Editing a nanobody against an archaeal CRM domain protein

A lysine near the end of a helix stood out at this binding site, held by a nanobody between leucines that lay against it and serines that hydrogen-bonded to it. It belonged to the target, a CRM domain-containing protein from unclassified Candidatus Bathyarchaeota.

The target sequence, possibly one domain of the protein: MTIPLEKLRRLRAQAHGLKPLVQIGKEGVTEAQVETIKRHLDHHELIKVKFNEHKDQRRELSAIIAEKTGSEQVSLTGNTLTLYRANPDPAKRKVSP

The starting nanobody: QVQLVESGGGLVQPGGSLRLSCAASGSISRFVLMGWYRQAPGEQRESVASMFISKMQLYADSVKGRFTISRDNAKNTVALQMNSLKPEDTAVYYCHALFFEGDRKESYWGQGTQVTVSS

Folding the sequences together gives this model.
């Protein structure tokens, strides 16, 4: 449930300067976006998702995205959600939390 | 504390229909998500259908076009209409809900209801 503070700090430092790979538009969170986010997490492990729409619901939508993608919410700053999920194959891991 | 109560499971022939219902009871602040997961023997629990606070809906590919999730906002209930049922849909179906209680995200599960599709 609660991510250790030390892990959060390391992940946030590593996320600095990353550009969003996924944008949430008028259609909100869709099945296609969930699958796209999962694919980005498999490849990058640490990604950003930007809310272009539904900004008033970004707290709730961030929780939904994390749940549906099996990822950890690292931060929600402004309209940008940062997500982390370690690659299940240890040999492919790039991010050191 | 929230309790989720499922109903509507049972035995049905292939091609038949069932309607599952899930009611939330207890103290709740706000739904974030309500939906259904299922688990067949020897399998991992998988998401079937979900409805968000924004009324957006997600479905597993295997059930699209056959299952429909709906919500009665006044009653904090969610239903799953299951049509054109197949033996592969046989599983225990669990109601699932995410809520915020203050600043905390909380996840709740029902006890499950058996759906069996068999000729």
């Amino acid at each position: 449930m609660t991510i250790p503070l030390e892990k959060l700090r390391r992940l946030r430092a590593q996320a600095h300067g990353l550009k969003p790979l996924v944008q949430i538009g008028k259609e909100g969170v869709t099945e296609a976006q969930v699958e796209t986010i999962k694919r980005h997490l498999d490849h990058h492990e640490l990604i950003k998702v930007k809310f272009n729409e539904h900004k008033d619901q970004r707290r709730e939508l961030s929780a939904i995205i994390a749940e549906k993608t099996g990822s950890e919410q690292v931060s929600l700053t402004g309209n940008t959600l940062t997500l982390y999920r370690a690659n299940p194959d240890p040999a492919k891991r790039k991010v050191s939390p | 504390q929230v309790q989720l109560v499922e109903s509507g499971g049972g035995l049905v022939q292939p091609g038949g229909s069932l309607r599952l219902s899930c009611a939330a009871s207890g103290s709740i602040s706000r739904f974030v998500l309500m939906g259904w997961y299922r688990q067949a023997p020897g399998e991992q629990r998988e998401s079937v259908a979900s409805m968000f606070i924004s009324k957006m809906q997600l479905y597993a590919d295997s059930v699209k076009g056959r299952f429909t999730i709906s919500r009665d906002n006044a009653k904090n209930t969610v239903a799953l209409q299951m049509n054109s049922l197949k033996p592969e849909d046989t599983a225990v179906y669990y109601c699932h809900a995410l809520f915020f209680e203050g600043d905390r995200k909380e996840s709740y599960w029902g006890q499950g209801t058996q759906v069996t599709v068999s000729s």

Every structure and outcome here was predicted by a model, and none was checked in the lab. Residues are numbered sequentially along each chain, not by an antibody scheme.

That lysine, K68, shared a helical surface of the target with R59, E60, A63, I64 and E67, beside a stretch running from G28 to E31. The binder met this site with all three CDR loops and some framework. Each mutant was made from the running best, initially the starting design.

The first mutant combined L33E in CDR1, L58D in CDR2 and F100Y in CDR3. Following these edits, the complex showed greatly impaired predicted binding. Both binder leucines had rested against target K68, with L58 also reaching T30 and E31, while binder F100 had covered target R59, E60 and A63. No reliable pose emerged. Acids might seem natural partners for a lysine, but they removed greasy surface, and the aspartate may have been repelled by target E31.

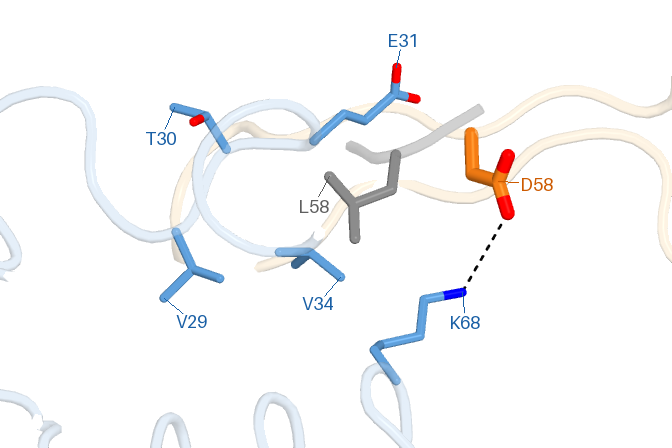
Binder edit L58D near target V29, T30, E31, V34 and K68, with the old side chain gray, the new one orange and target residues blue. The close-ups each come from a single predicted structure, whose polar contacts are dashed; only those that persist from model to model count as bonds in the text.

The lone CDR3 edit S107Q rendered the binder less potent than the running best in the model. The serine had made no lasting contact with the target, and the mutant could not be placed with confidence, so the contacts did not explain the loss.

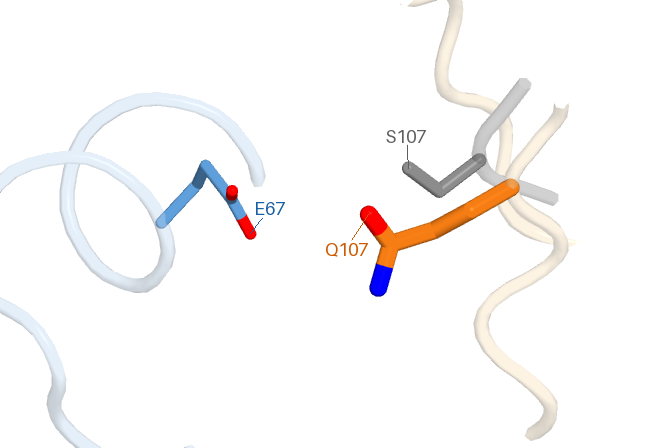
Binder edit S107Q beside target E67.

When Y59K in CDR2 and F100D in CDR3 were applied, predicted binding fell sharply. Binder Y59 had made a backbone hydrogen bond to target E31, and F100 had lain across target R59, E60 and A63. The new pose was uncertain. Exchanging a broad nonpolar ring for a short acid near target E60 plausibly cost packing and added repulsion, though the edits were not separated.

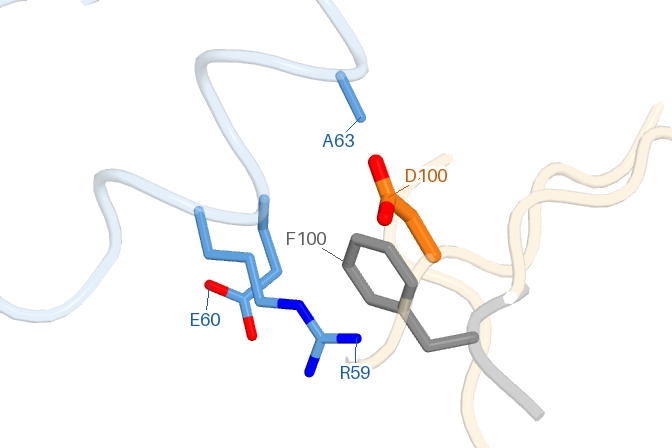
Binder edit F100D, laid onto the earlier design's pose, with target R59, E60 and A63.

The binder bearing H96Y and K105V, both in CDR3, was predicted to underperform the running best by a wide margin. Binder H96 had sat against target E67, whereas K105 had only grazed target M1 and A63. The model found no convincing arrangement for the mutant. Tyrosine may have been too large for the histidine's place, but the valine could also have contributed.

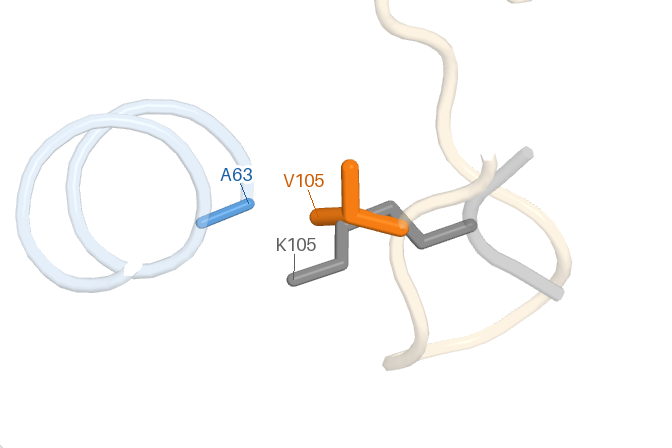
Binder edit K105V, laid onto the earlier design's pose, with target A63.

Following Y59R in CDR2 and E106L in CDR3, the complex showed weaker computed binding. Binder E106 had lacked a steady partner, and the mutant's pose was unresolved. An arginine near target E31 looked attractive on charge alone, but the existing bond from binder position 59 was a backbone one, which a new side chain would not necessarily strengthen.

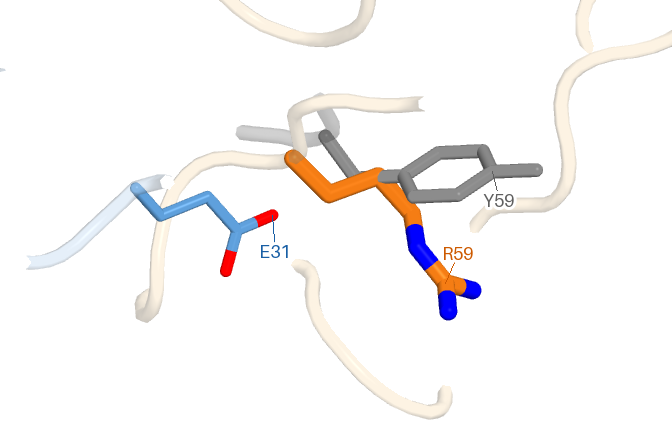
Binder edit Y59R beside target E31.

Together, R30L, Y59L and F100Q, one in each CDR, left the binder far less potent by prediction. Binder R30 had formed a salt bridge with target E60, which leucine could not supply, and glutamine put a polar amide where F100 had covered target A63 and its neighbours. Without a trustworthy pose, the damage could not be divided among these changes and the replacement of binder Y59.

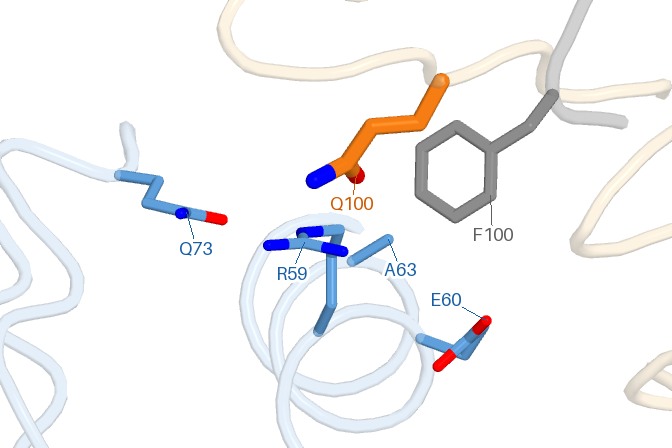
Binder edit F100Q with target R59, E60, A63 and Q73.

With F99Y applied to CDR3, expected binding went down. Neither ring made steady contact with the target, but elsewhere the binder's framework residue K64 lost its contact with target E31. The added hydroxyl may have acted indirectly, perhaps by altering how the loop sat.

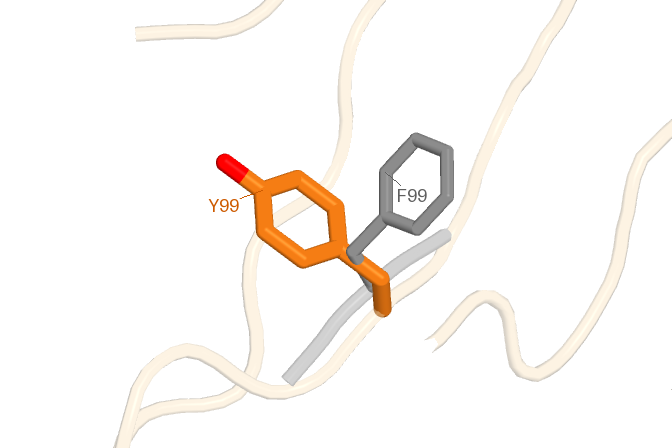
Binder edit F99Y, with no target residue close enough to draw.

The mutant carrying Q57N and L58K in CDR2, plus K105V in CDR3, fell far short of the running best in predicted binding. Binder Q57 and K105 had been marginal contacts, while L58 had nestled against target T30, E31 and K68. No dependable pose was found. A lysine there might have paired with target E31, but it would also have brought a positive charge toward K68 in place of a nonpolar contact.

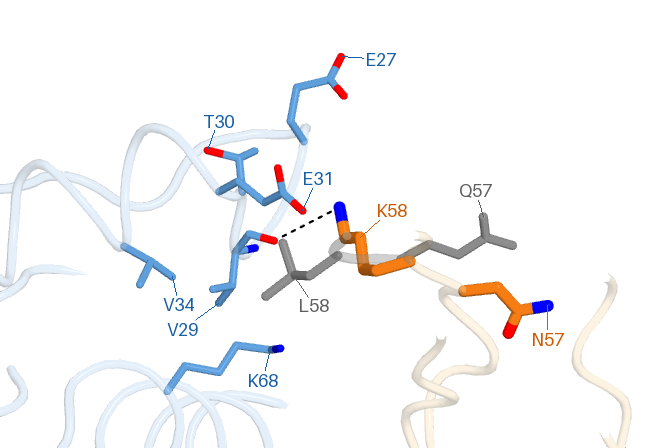
Binder edits L58K and Q57N with target E27, V29, T30, E31, V34 and K68.

After L58Y and Y59F in CDR2 and G102F in CDR3, modelled binding was impaired. Binder Y59 and G102 had made backbone hydrogen bonds to target E31 and R59, respectively, and the new contacts could not be established. Glycine allows backbone shapes that phenylalanine resists, so the loop may have been strained. The tyrosine might also have fitted poorly between target E31 and K68.

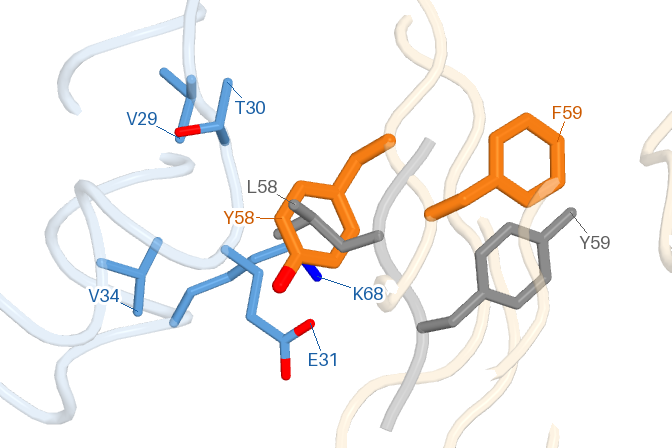
Binder edits L58Y and Y59F with target V29, T30, E31, V34 and K68.

On its own, the CDR3 edit K105S rendered the binder more potent in the prediction. Like the lysine, the serine only brushed target M1 and A63. The differences lay elsewhere: binder R104 gained a hydrogen bond to target T2 and binder S107 gained one to target E67, although binder K64 lost touch with target E31. A small, uncharged side chain may have let its neighbours settle closer. K105S was carried forward.

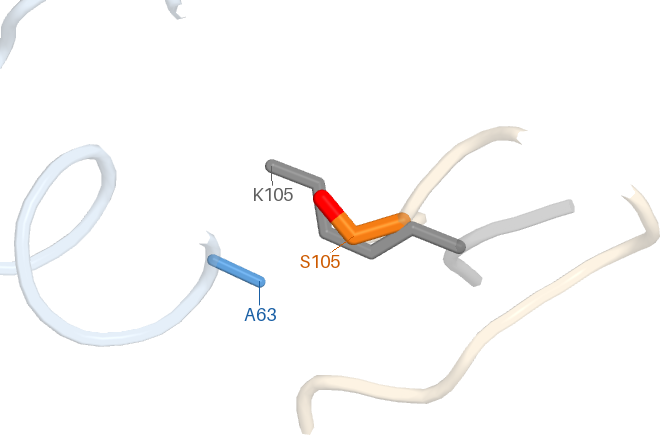
Binder edit K105S beside target A63.

Once S50F in CDR2 and F100A and S105A in CDR3 were introduced, computed binding dropped steeply. Binder S50 had hydrogen-bonded to target K68, and phenylalanine replaced its hydroxyl with a bulky ring. Alanine at binder position 100 removed most of the surface that had met target R59, E60 and A63. Either could have hurt, as could losing the serine at 105, and the pose was too uncertain to tell.

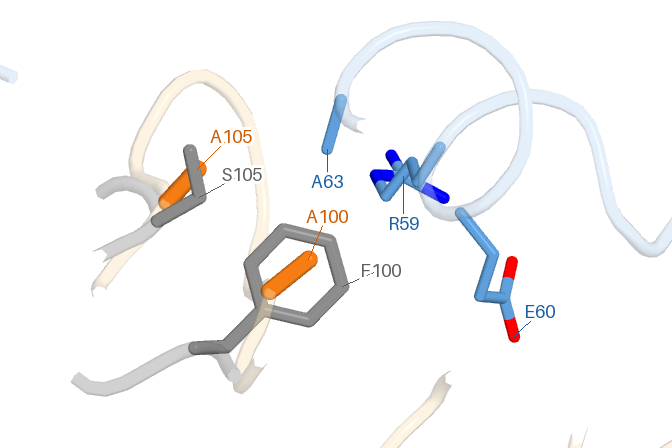
Binder edits F100A and S105A with target R59, E60 and A63.

The binder bearing V32I in CDR1 and F52L in CDR2 was predicted to outperform the running best. Binder V32 had touched target E60 and I64, and the longer isoleucine met A63 and I64. Binder F52 had spanned target V29, L61 and I64, of which leucine kept only I64. Next door, however, binder I53 gained packing against target Q57, E60 and L61. Redistributing nonpolar bulk around target I64 seemed to improve the overall fit, and both edits were kept.

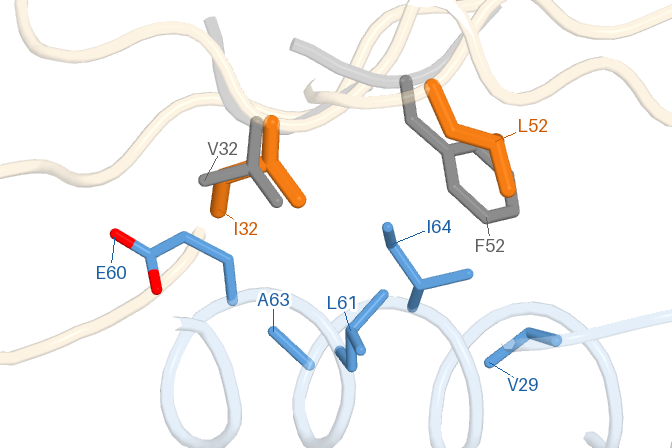
Binder edits V32I and F52L with target V29, E60, L61, A63 and I64.

Following R104Y in CDR3, the complex showed much poorer predicted binding. In the running best, binder R104 had by then only skimmed target M1, T2 and R59, and the mutant had no well-defined pose. Such light contacts did not account for so large a loss, but this single edit showed that the position mattered to the model.

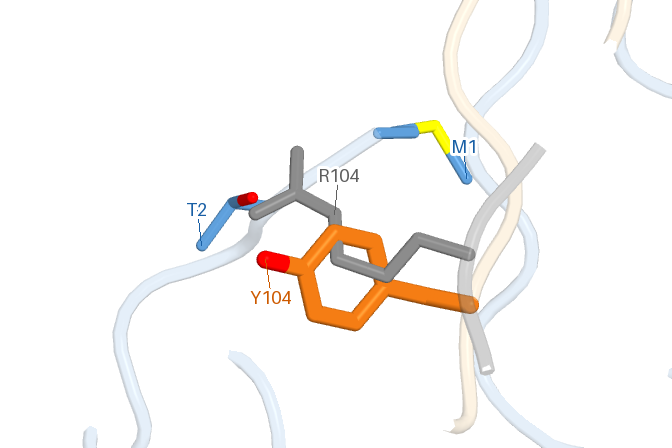
Binder edit R104Y near target M1 and T2.

S54G in CDR2, with F100L and E106T in CDR3, was predicted to make the binder more potent than the running best. Binder S54 had hydrogen-bonded to target Q57, which glycine hardly reached. Binder L100 preserved the packing on target R59, E60 and A63, and position 106 still had no steady partner. Elsewhere, binder L52 picked up target V29 and binder L98 picked up target I64, while binder I32 let go of target A63.

Binder R30 also lost its salt bridge to target E60, but escaped the like charge of target R59. Better nonpolar packing and less repulsion may have outweighed the lost polar bonds. No single edit could take the credit, and all three were carried forward.

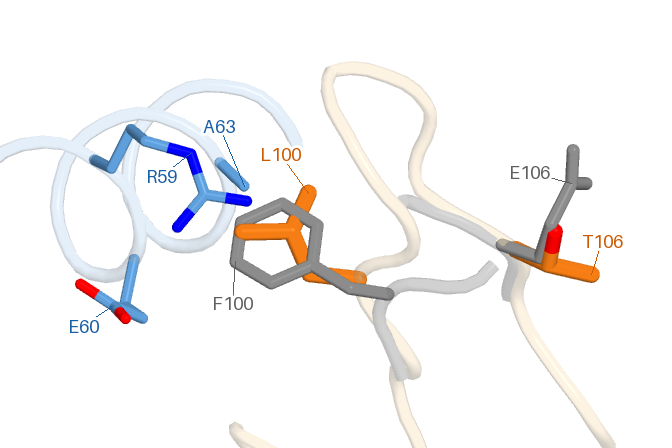
Binder edits F100L and E106T with target R59, E60 and A63.

When R30K in CDR1 and F99Y and S107Q in CDR3 were applied, modelled binding went down. Binder positions 30 and 99 had no stable target contact before or after. Binder Q107 kept the serine's hydrogen bond to target E67 and added packing there, but binder L100 slipped off target R59. The result echoed the predicted losses from F99Y and S107Q individually, and left the effect of R30K unknown.

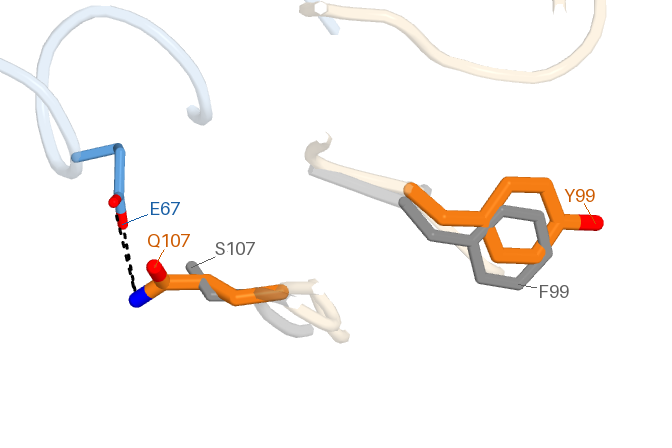
Binder edits S107Q and F99Y with target E67.

The binder bearing Q57T in CDR2 performed about like the running best in predicted binding. Its glutamine had held no steady contact, and the threonine merely grazed target E31, consistent with a position at the rim of the interface. The edit was not kept.

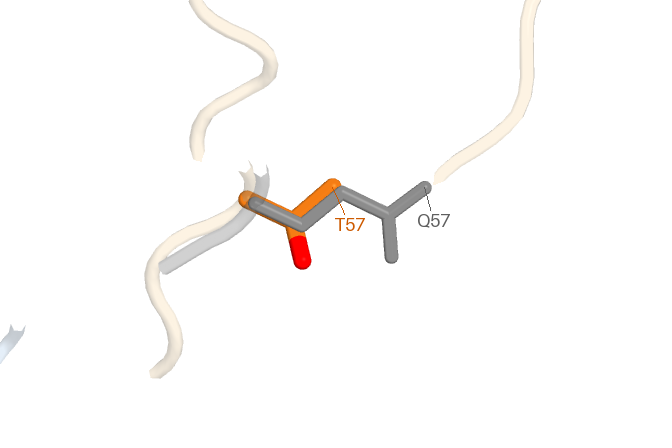
Binder edit Q57T, with no target residue near enough to draw.

The best design overall therefore carried V32I, F52L, S54G, F100L, K105S and E106T. It was predicted to bind far better than the start, and its interface was modelled with confidence.

Its sequence: QVQLVESGGGLVQPGGSLRLSCAASGSISRFILMGWYRQAPGEQRESVASMLIGKMQLYADSVKGRFTISRDNAKNTVALQMNSLKPEDTAVYYCHALFLEGDRSTSYWGQGTQVTVSS

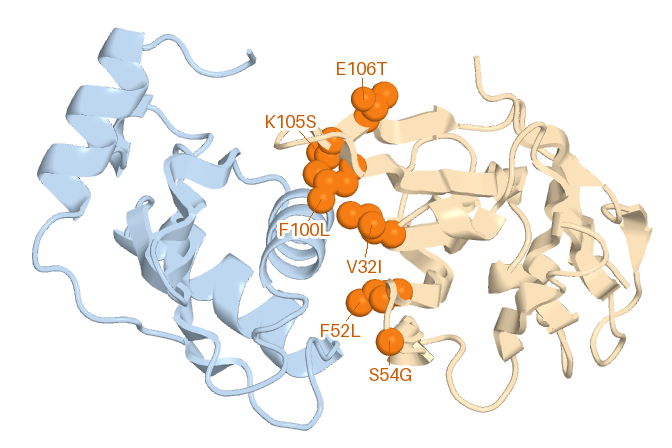
The whole final complex, with the target pale blue, the binder pale orange and side chains that differ from the start as orange spheres.

The predictions favored a binder that laid aliphatic side chains along the target helix, despite the many charges there. Binder I32, L33, L52 and L98 gathered around target I64, binder I53 and M56 covered target L61, and binder L100 lay across target R59, E60 and A63. Target K68 sat against binder L33 and L58, with hydrogen bonds from the small hydroxyl side chains of S47 and S50. Binder H96 and S107 supplied polar partners for target E67, and binder G102 made a backbone bond to target R59.

In the binder's CDR3, single edits favored serine over lysine at 105, serine over glutamine at 107, and keeping F99 and R104 over tyrosine, even though these residues had little target contact when edited. The predictions also argued against charges at binder positions 33 and 58, polar or very small residues at 100, bulkier rings at 50, 96 and 102, and replacing Y59. Those warnings were less certain, because each came from mutants with several edits.